The target is ferrous iron transport protein A from Bacillaceae: MLYLHELKIGESAQILDLKETHALIQARLHHLGISEACKVCMKNKLPFGGPCMIECGGQCISMRQNDLKAIRVSKI

The starting binder is a nanobody: QVQLVESGGGVVQPGRSLRLSCAASGSISSIALEGWYRQAPGKQRELVASIYIGTGYTNYADSVKGRFTISRDNSKNTMYLQMNSLKPEDTAVYYCYATVPAAPLIGLTIHRGYWGQGTQVTVSS

A model of the two together, with the target as the first chain:
């Protein structure tokens, strides 16, 4: 089982499941058109559990690494 | 608005070095992340290296680790990519890239992205 925080910088994956993510974050992601089946690319990761920057659907967002731990993905 | 202009591309022999520059202008005080991408003929654009402006933290694609070094001169608002031990596989158009925070939300921040026009790097004997 692969989660989004495990993606290496430059790697891409498809989102499988967002349901373990905090409800407010799920709503924000859905508002941005980010959902299951979206292709996501890891663009940057800060050390010590700091924010990660991802790209999905032409949008670039940064999120806390702990929130990415709840997003299941399938590596592409 | 942010404008990015690359320079330093060229044709070099394998094993040689090149240094790319990316000068940023416009509303640059809010840039959060800069990086280099490359696109070889018939391939998708891929990340090469990135640098987080606030901390200076850098990341590299596995294919370039140990050979390429990203750096930034904050006084000149210019990012550099030092490319050593160049291989034919490094042949590509190199693009600089920057992000600016556009909308902080609870749990995430949306960024606006900007691209340069690209500079050609060709490694051949």
């Amino acid at each position: 089982m692969l989660y989004l925080h495990e993606l290496k910088i430059g790697e891409s994956a498809q989102i499988l499941d967002l349901k373990e993510t905090h409800a407010l974050i799920q709503a924000r992601l859905h508002h941005l058109g980010i959902s299951e089946a979206c292709k996501v690319c890891m663009k940057n990761k800060l050390p010590f559990g700091g924010p990660c920057m991802i790209e999905c659907g032409g949008q670039c967002i940064s999120m806390r690494q702990n929130d990415l731990k709840a997003i299941r993905v399938s590596k592409i | 608005q942010v404008q990015l202009v690359e320079s330093g591309g060229g044709v070099v022999q394998p094993g040689r070095s090149l240094r790319l520059s990316c000068a940023a202008s416009g509303s640059i005080s809010s840039i959060a992340l800069e990086g280099w991408y490359r696109q070889a003929p018939g391939k998708q654009r891929e990340l090469v290296a990135s640098i987080y402006i606030g901390t200076g933290y850098t990341n590299y694609a596995d294919s370039v680790k140990g050979r390429f070094t990203i750096s930034r001169d904050n006084s000149k608002n210019t990012m550099y990519l030092q490319m050593n031990s160049l291989k034919p596989e490094d042949t590509a158009v190199y693009y600089c890239y920057a992000t600016v925070p556009a909308a902080p939300l609870i749990g995430l921040t949306i960024h606006r992205g900007y691209w340069g026009q690209g500079t050609q790097v060709t490694v051949s004997s």

The site spans target strands carrying Lys43 to Leu46, Met53 and Cys60 to Ser62, and a helix carrying Arg28, Leu29 and Leu32. Numbering is sequential along each chain, rather than by an antibody scheme. All structures and binding effects here come from computation, not measurement.

## Mutant 1

Binder Tyr52, in CDR2, rests against target Leu46. Is changing tyrosine 52 to tryptophan predicted to strengthen binding?

Prediction: Yes, greatly, and the change is kept. Tryptophan hydrogen-bonds to target Asn44 and lies against Asn44, Lys45, Leu46, Pro51 and Met53. Its broader ring probably fills this patch better, outweighing a few contacts lost elsewhere.

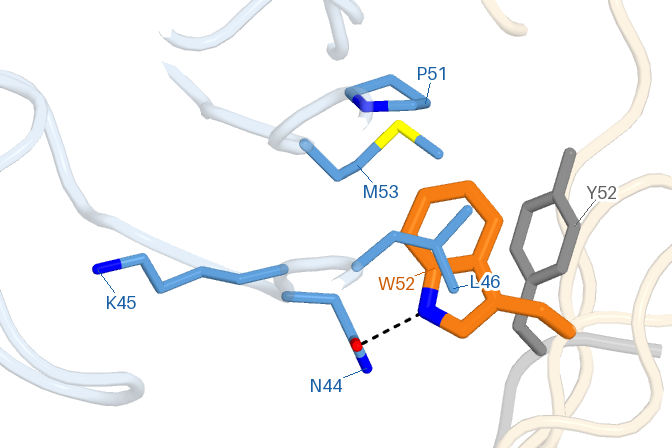
Tyrosine 52 to tryptophan, old side chain gray and new orange, with target Asn44, Lys45, Leu46, Pro51 and Met53 in blue. Throughout, dashed lines are the polar contacts of just the one model drawn; some don't hold up in repeat predictions, and the text doesn't count them.

## Mutant 2

Binder Asn59 touches target Ile9 and hydrogen-bonds to Asn44 and the Lys45 backbone. In CDR3, binder Leu105 meets target Arg28. Where does changing asparagine 59 to phenylalanine and leucine 105 to alanine land relative to the best design so far?

Prediction: Below it. Target Ile9 and Arg28 stay in contact, but both hydrogen bonds go, and binder Leu108 leaves target Ile61. Either change could be responsible.

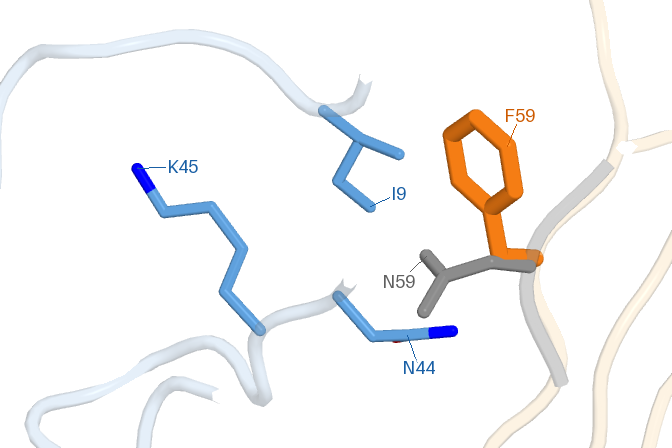
Asparagine 59 to phenylalanine, with target Ile9, Asn44 and Lys45.

## Mutant 3

Imagine changing only asparagine 59 to glutamate, replacing the binder's neutral amide beside target Asn44 and Lys45. How would affinity compare?

Prediction: Much lower, with no reliable binding arrangement found. A longer, charged side chain may be hard to accommodate against this strand.

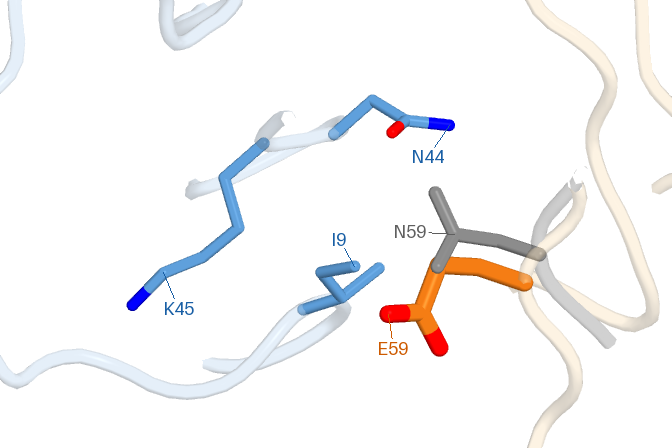
Asparagine 59 to glutamate, with target Ile9, Asn44 and Lys45.

## Mutant 4

In CDR3, binder Thr99 grazes target Met53 and Cys60, and binder Ile110 contacts target Leu32. Does changing threonine 99 to tyrosine and isoleucine 110 to valine favor binding?

Prediction: It does, and both changes carry forward. Tyrosine settles against target Met53 and Cys60, while valine retains Leu32. Covering those sulfur-containing side chains with a ring plausibly helps, though neither change is tested alone.

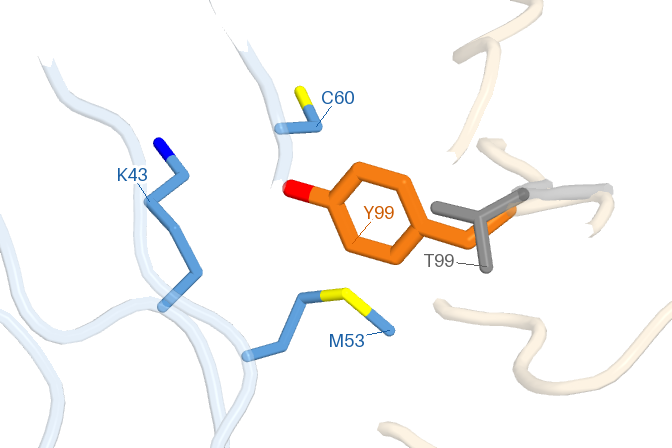
Threonine 99 to tyrosine, with target Lys43, Met53 and Cys60.

## Mutant 5

Binder Leu108 nestles among target Arg28, Leu29, Leu32 and Ile61, while binder Asn59 bonds to target Asn44 and Lys45. Does changing asparagine 59 to glutamate and leucine 108 to asparagine make a weaker or stronger partner?

Prediction: Much weaker, with no dependable model of the complex. Glutamate had this effect alone, so any cost of placing an amide in the greasy pocket is hidden.

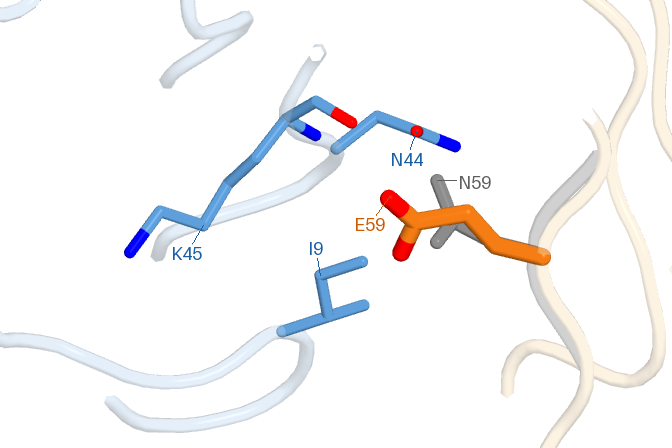
Asparagine 59 to glutamate, overlaid on the earlier design's pose, with target Ile9, Asn44 and Lys45.

## Mutant 6

Binder Trp52 covers the target patch around Leu46. Binder His111 touches target Met53 and Cys60 to Ser62, hydrogen-bonding to Ser62 and the Cys60 backbone. Is changing tryptophan 52 to phenylalanine and histidine 111 to tryptophan predicted to tighten binding?

Prediction: No, it appears far weaker. Trp111 preserves histidine's contacts, but Phe52 reaches only target Asn44 and Leu46, without hydrogen bonds. Neighboring contacts also shift. The smaller ring at 52 is the likelier cause, though unproven.

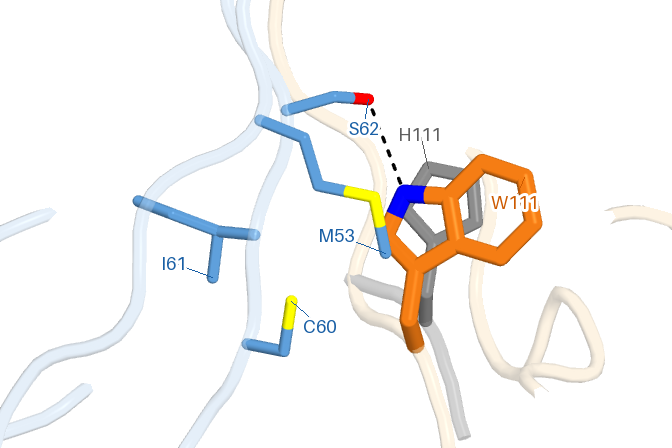
Histidine 111 to tryptophan, with target Met53, Cys60, Ile61 and Ser62.

## Mutant 7

Binder Tyr57 lies on target Leu46 and Pro47, and binder Leu105 on target Arg28. Where does changing tyrosine 57 to threonine and leucine 105 to lysine land against the best design so far?

Prediction: Far below it, and the binder cannot be placed with confidence. Losing the ring, setting a positive charge beside arginine, or both could explain this.

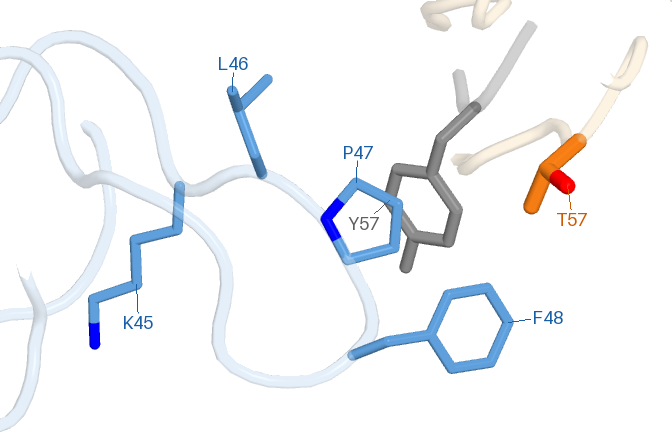
Tyrosine 57 to threonine, with target Lys45, Leu46, Pro47 and Phe48.

## Mutant 8

Binder Thr109 pairs backbone to backbone with target Ser62, and binder Asn59 sits by target Ile9, Asn44 and Lys45. How would affinity compare after changing asparagine 59 to tryptophan and threonine 109 to tyrosine?

Prediction: Much lower. The backbone pairing survives, but Trp59 keeps only target Ile9, and binder Trp52 no longer rests on target Lys45. Bulk at 59 may disturb CDR2, although tyrosine could contribute.

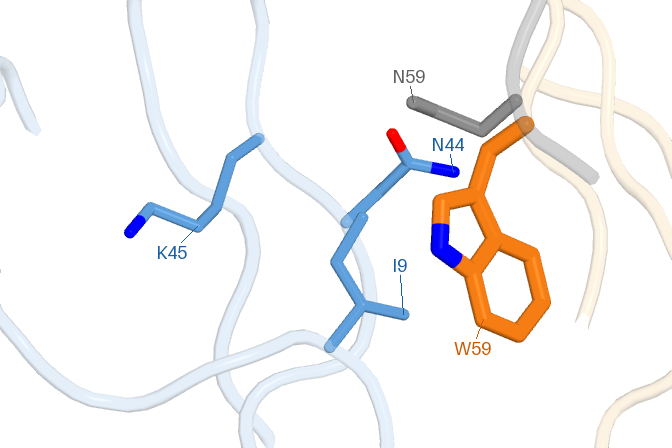
Asparagine 59 to tryptophan, with target Ile9, Asn44 and Lys45.

## Mutant 9

Binder Leu105 and Ile106 contact target Arg28 and Leu24, respectively. Does changing leucine 105 to glutamate and isoleucine 106 to valine favor or disfavor binding?

Prediction: Neither, so the pair is not kept. Both contacts persist, and glutamate adds a salt bridge to target Arg28. Competition from water may limit that bridge's value, or valine may offset it.

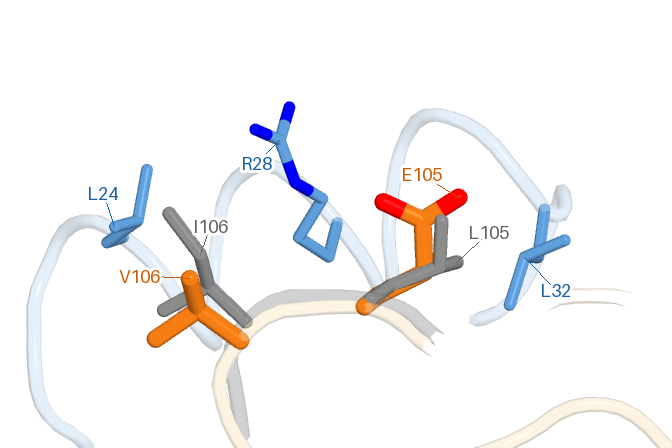
Leucine 105 to glutamate and isoleucine 106 to valine, with target Leu24, Arg28 and Leu32.

## Mutant 10

Binder Leu108 occupies the pocket of target Arg28, Leu29, Leu32 and Ile61. Does changing leucine 108 to isoleucine give a weaker or stronger partner?

Prediction: Apparently neither, and leucine stays. Isoleucine trades target Leu32 for Met63, suggesting that a similarly sized hydrophobic side chain serves about equally well.

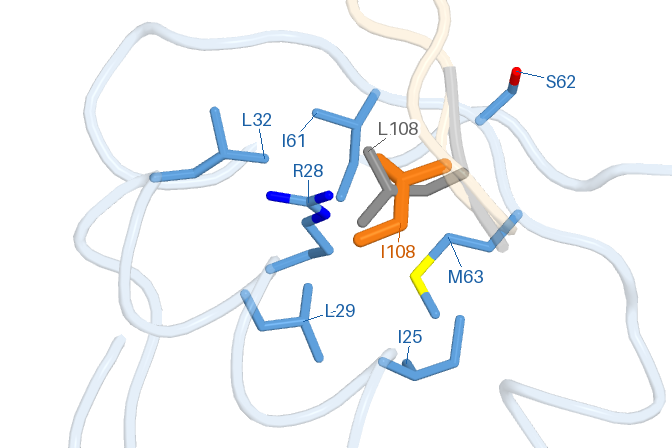
Leucine 108 to isoleucine, with target Ile25, Arg28, Leu29, Leu32, Ile61, Ser62 and Met63.

## Mutant 11

Binder Gly107 brushes target Ile25, Met63 and Asp67, beside the pocket holding binder Leu108. Is changing glycine 107 to phenylalanine and leucine 108 to arginine predicted to improve binding?

Prediction: No, it appears far weaker, with no trustworthy pose. Arginine would bring charge into a hydrophobic pocket near target Arg28, a plausible cause that this pair cannot isolate.

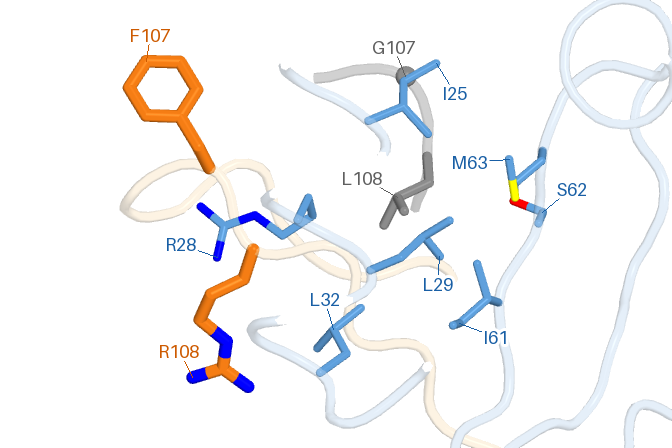
Glycine 107 to phenylalanine and leucine 108 to arginine, overlaid on the earlier design's pose, with target Ile25, Arg28, Leu29, Leu32 and Ile61 to Met63.

## Mutant 12

Binder Thr55, in CDR2, just reaches target Leu46. Where does changing threonine 55 to valine land relative to the best design so far?

Prediction: On par, so it is not adopted here. Swapping hydroxyl for methyl firms up the contact with target Leu46, but seemingly too little to matter.

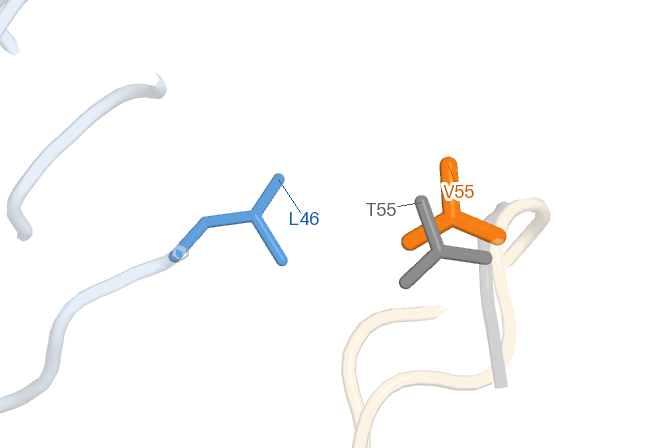
Threonine 55 to valine, with target Leu46.

## Mutant 13

Binder Gly113, in CDR3, has no lasting target contact, and binder Thr55 skims target Leu46. Imagine changing threonine 55 to valine and glycine 113 to leucine. How would affinity compare?

Prediction: Higher, and both changes are kept. Valine meets target Leu46, and leucine reaches Cys60. Since valine alone made little difference, the gain probably comes from leucine extending the hydrophobic contact.

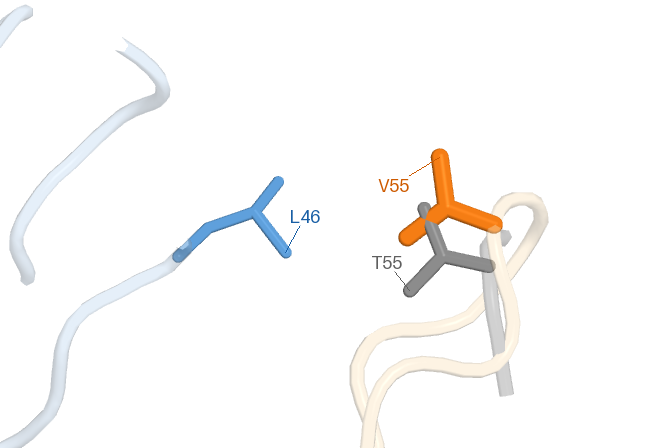
Threonine 55 to valine, with target Leu46.

## Mutant 14

Binder Leu33, in CDR1, sits against target Asn44 and Met53. Does changing leucine 33 to methionine favor or disfavor binding?

Prediction: It disfavors binding. Methionine loses target Met53, and binder Trp52 loses its hydrogen bond to the target's Lys45 backbone. Branched leucine probably fits this spot more snugly.

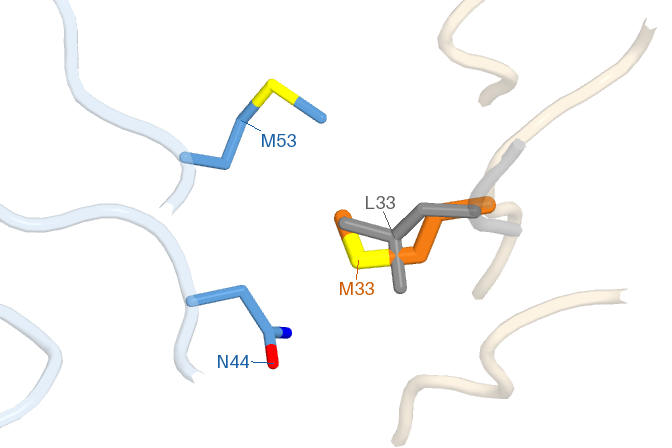
Leucine 33 to methionine, with target Asn44 and Met53.

## Mutant 15

Binder Tyr99 covers target Met53 and Cys60, and binder Leu105 touches target Arg28. Does changing tyrosine 99 to valine and leucine 105 to phenylalanine make a weaker or stronger partner?

Prediction: Far weaker, it appears. Phenylalanine retains target Arg28, but valine misses Cys60, and binder Trp52 again loses its bond to target Lys45. This suggests position 99 needs reach, though phenylalanine may share the blame.

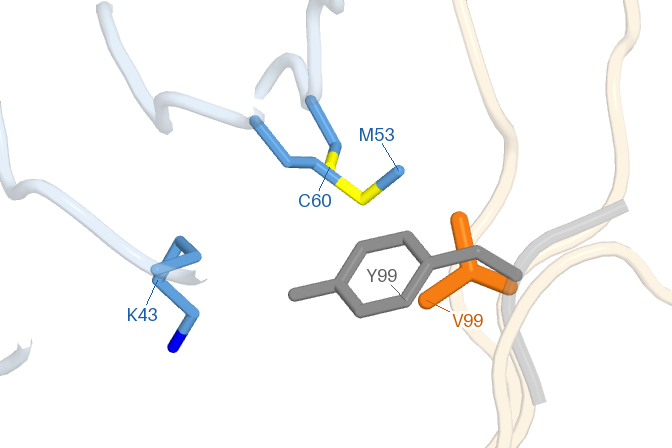
Tyrosine 99 to valine, with target Lys43, Met53 and Cys60.

## Mutant 16

Binder Asn59 still contacts target Ile9 and bonds to Asn44 and Lys45. Is changing asparagine 59 to proline predicted to strengthen binding?

Prediction: No, it appears comparable, and asparagine stays. Proline only grazes target Asn44, and binder Trp52 loses its bond to target Lys45. The contacts do not explain this tolerance. Those hydrogen bonds seem dispensable, so earlier losses at 59 may instead reflect bulk or charge.

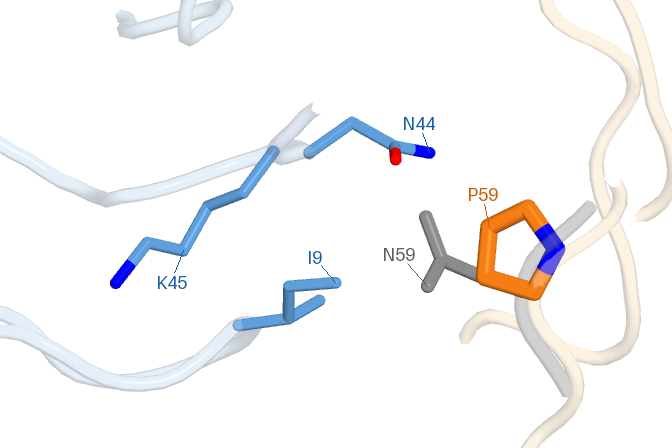
Asparagine 59 to proline, with target Ile9, Asn44 and Lys45.

## Mutant 17

Binder Gly107 lightly touches target Ile25, Ser62, Met63 and Asp67. Where does changing glycine 107 to phenylalanine land against the best design so far?

Prediction: On par, and glycine stays. The ring gains target Leu24 and Ile25 while binder Leu108 loses target Leu29, perhaps an even trade. This points toward arginine as the problem in mutant 11.

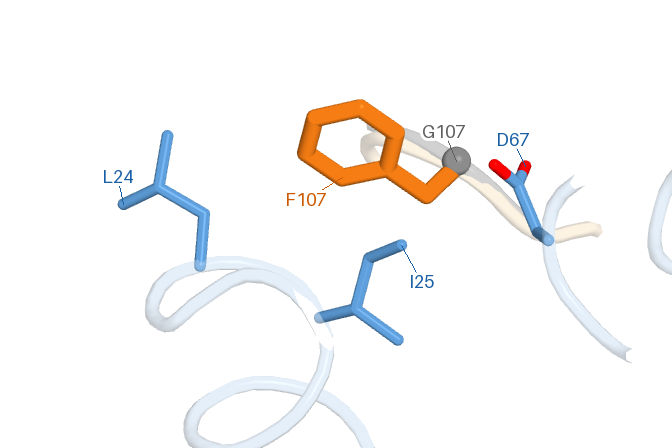
Glycine 107 to phenylalanine, with target Leu24, Ile25 and Asp67.

## What the target wants

The best design overall is mutant 13, predicted to bind far better than the start. It carries Trp52, Val55, Tyr99, Val110 and Leu113: QVQLVESGGGVVQPGRSLRLSCAASGSISSIALEGWYRQAPGKQRELVASIWIGVGYTNYADSVKGRFTISRDNSKNTMYLQMNSLKPEDTAVYYCYAYVPAAPLIGLTVHRLYWGQGTQVTVSS

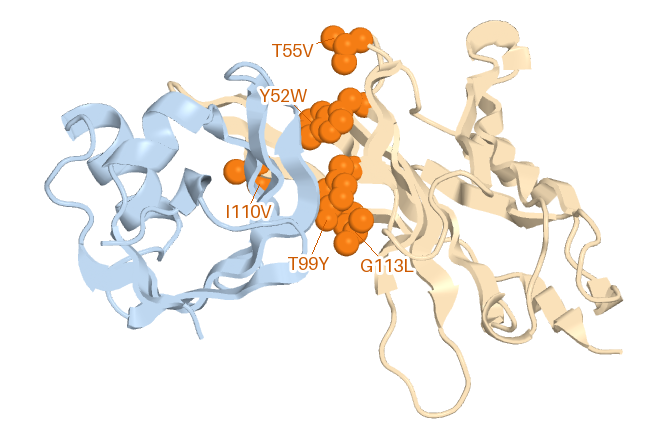
The final complex, target pale blue and binder pale orange, with side chains that differ from the start as orange spheres.

The predictions favor broad coverage of the target's strands: tryptophan at binder position 52 over target Asn44 to Leu46, Pro51 and Met53, with leucine at 33 beside it. They also favor leucine at 113 against target Cys60 and, less certainly, tyrosines at 57 and 99. Binder Thr109 and His111 pair with the target backbone at Ser62 and Cys60, while leucine or isoleucine at 108 suits the pocket between helix and strand.

At binder position 59, the predictions favor something compact and uncharged, and argue against glutamate and probably large rings. Paired changes also caution against shrinking 52, 57 or 99, or placing positive charge near target Arg28. Extra contacts from 55, 105 or 107 bring no clear predicted gain.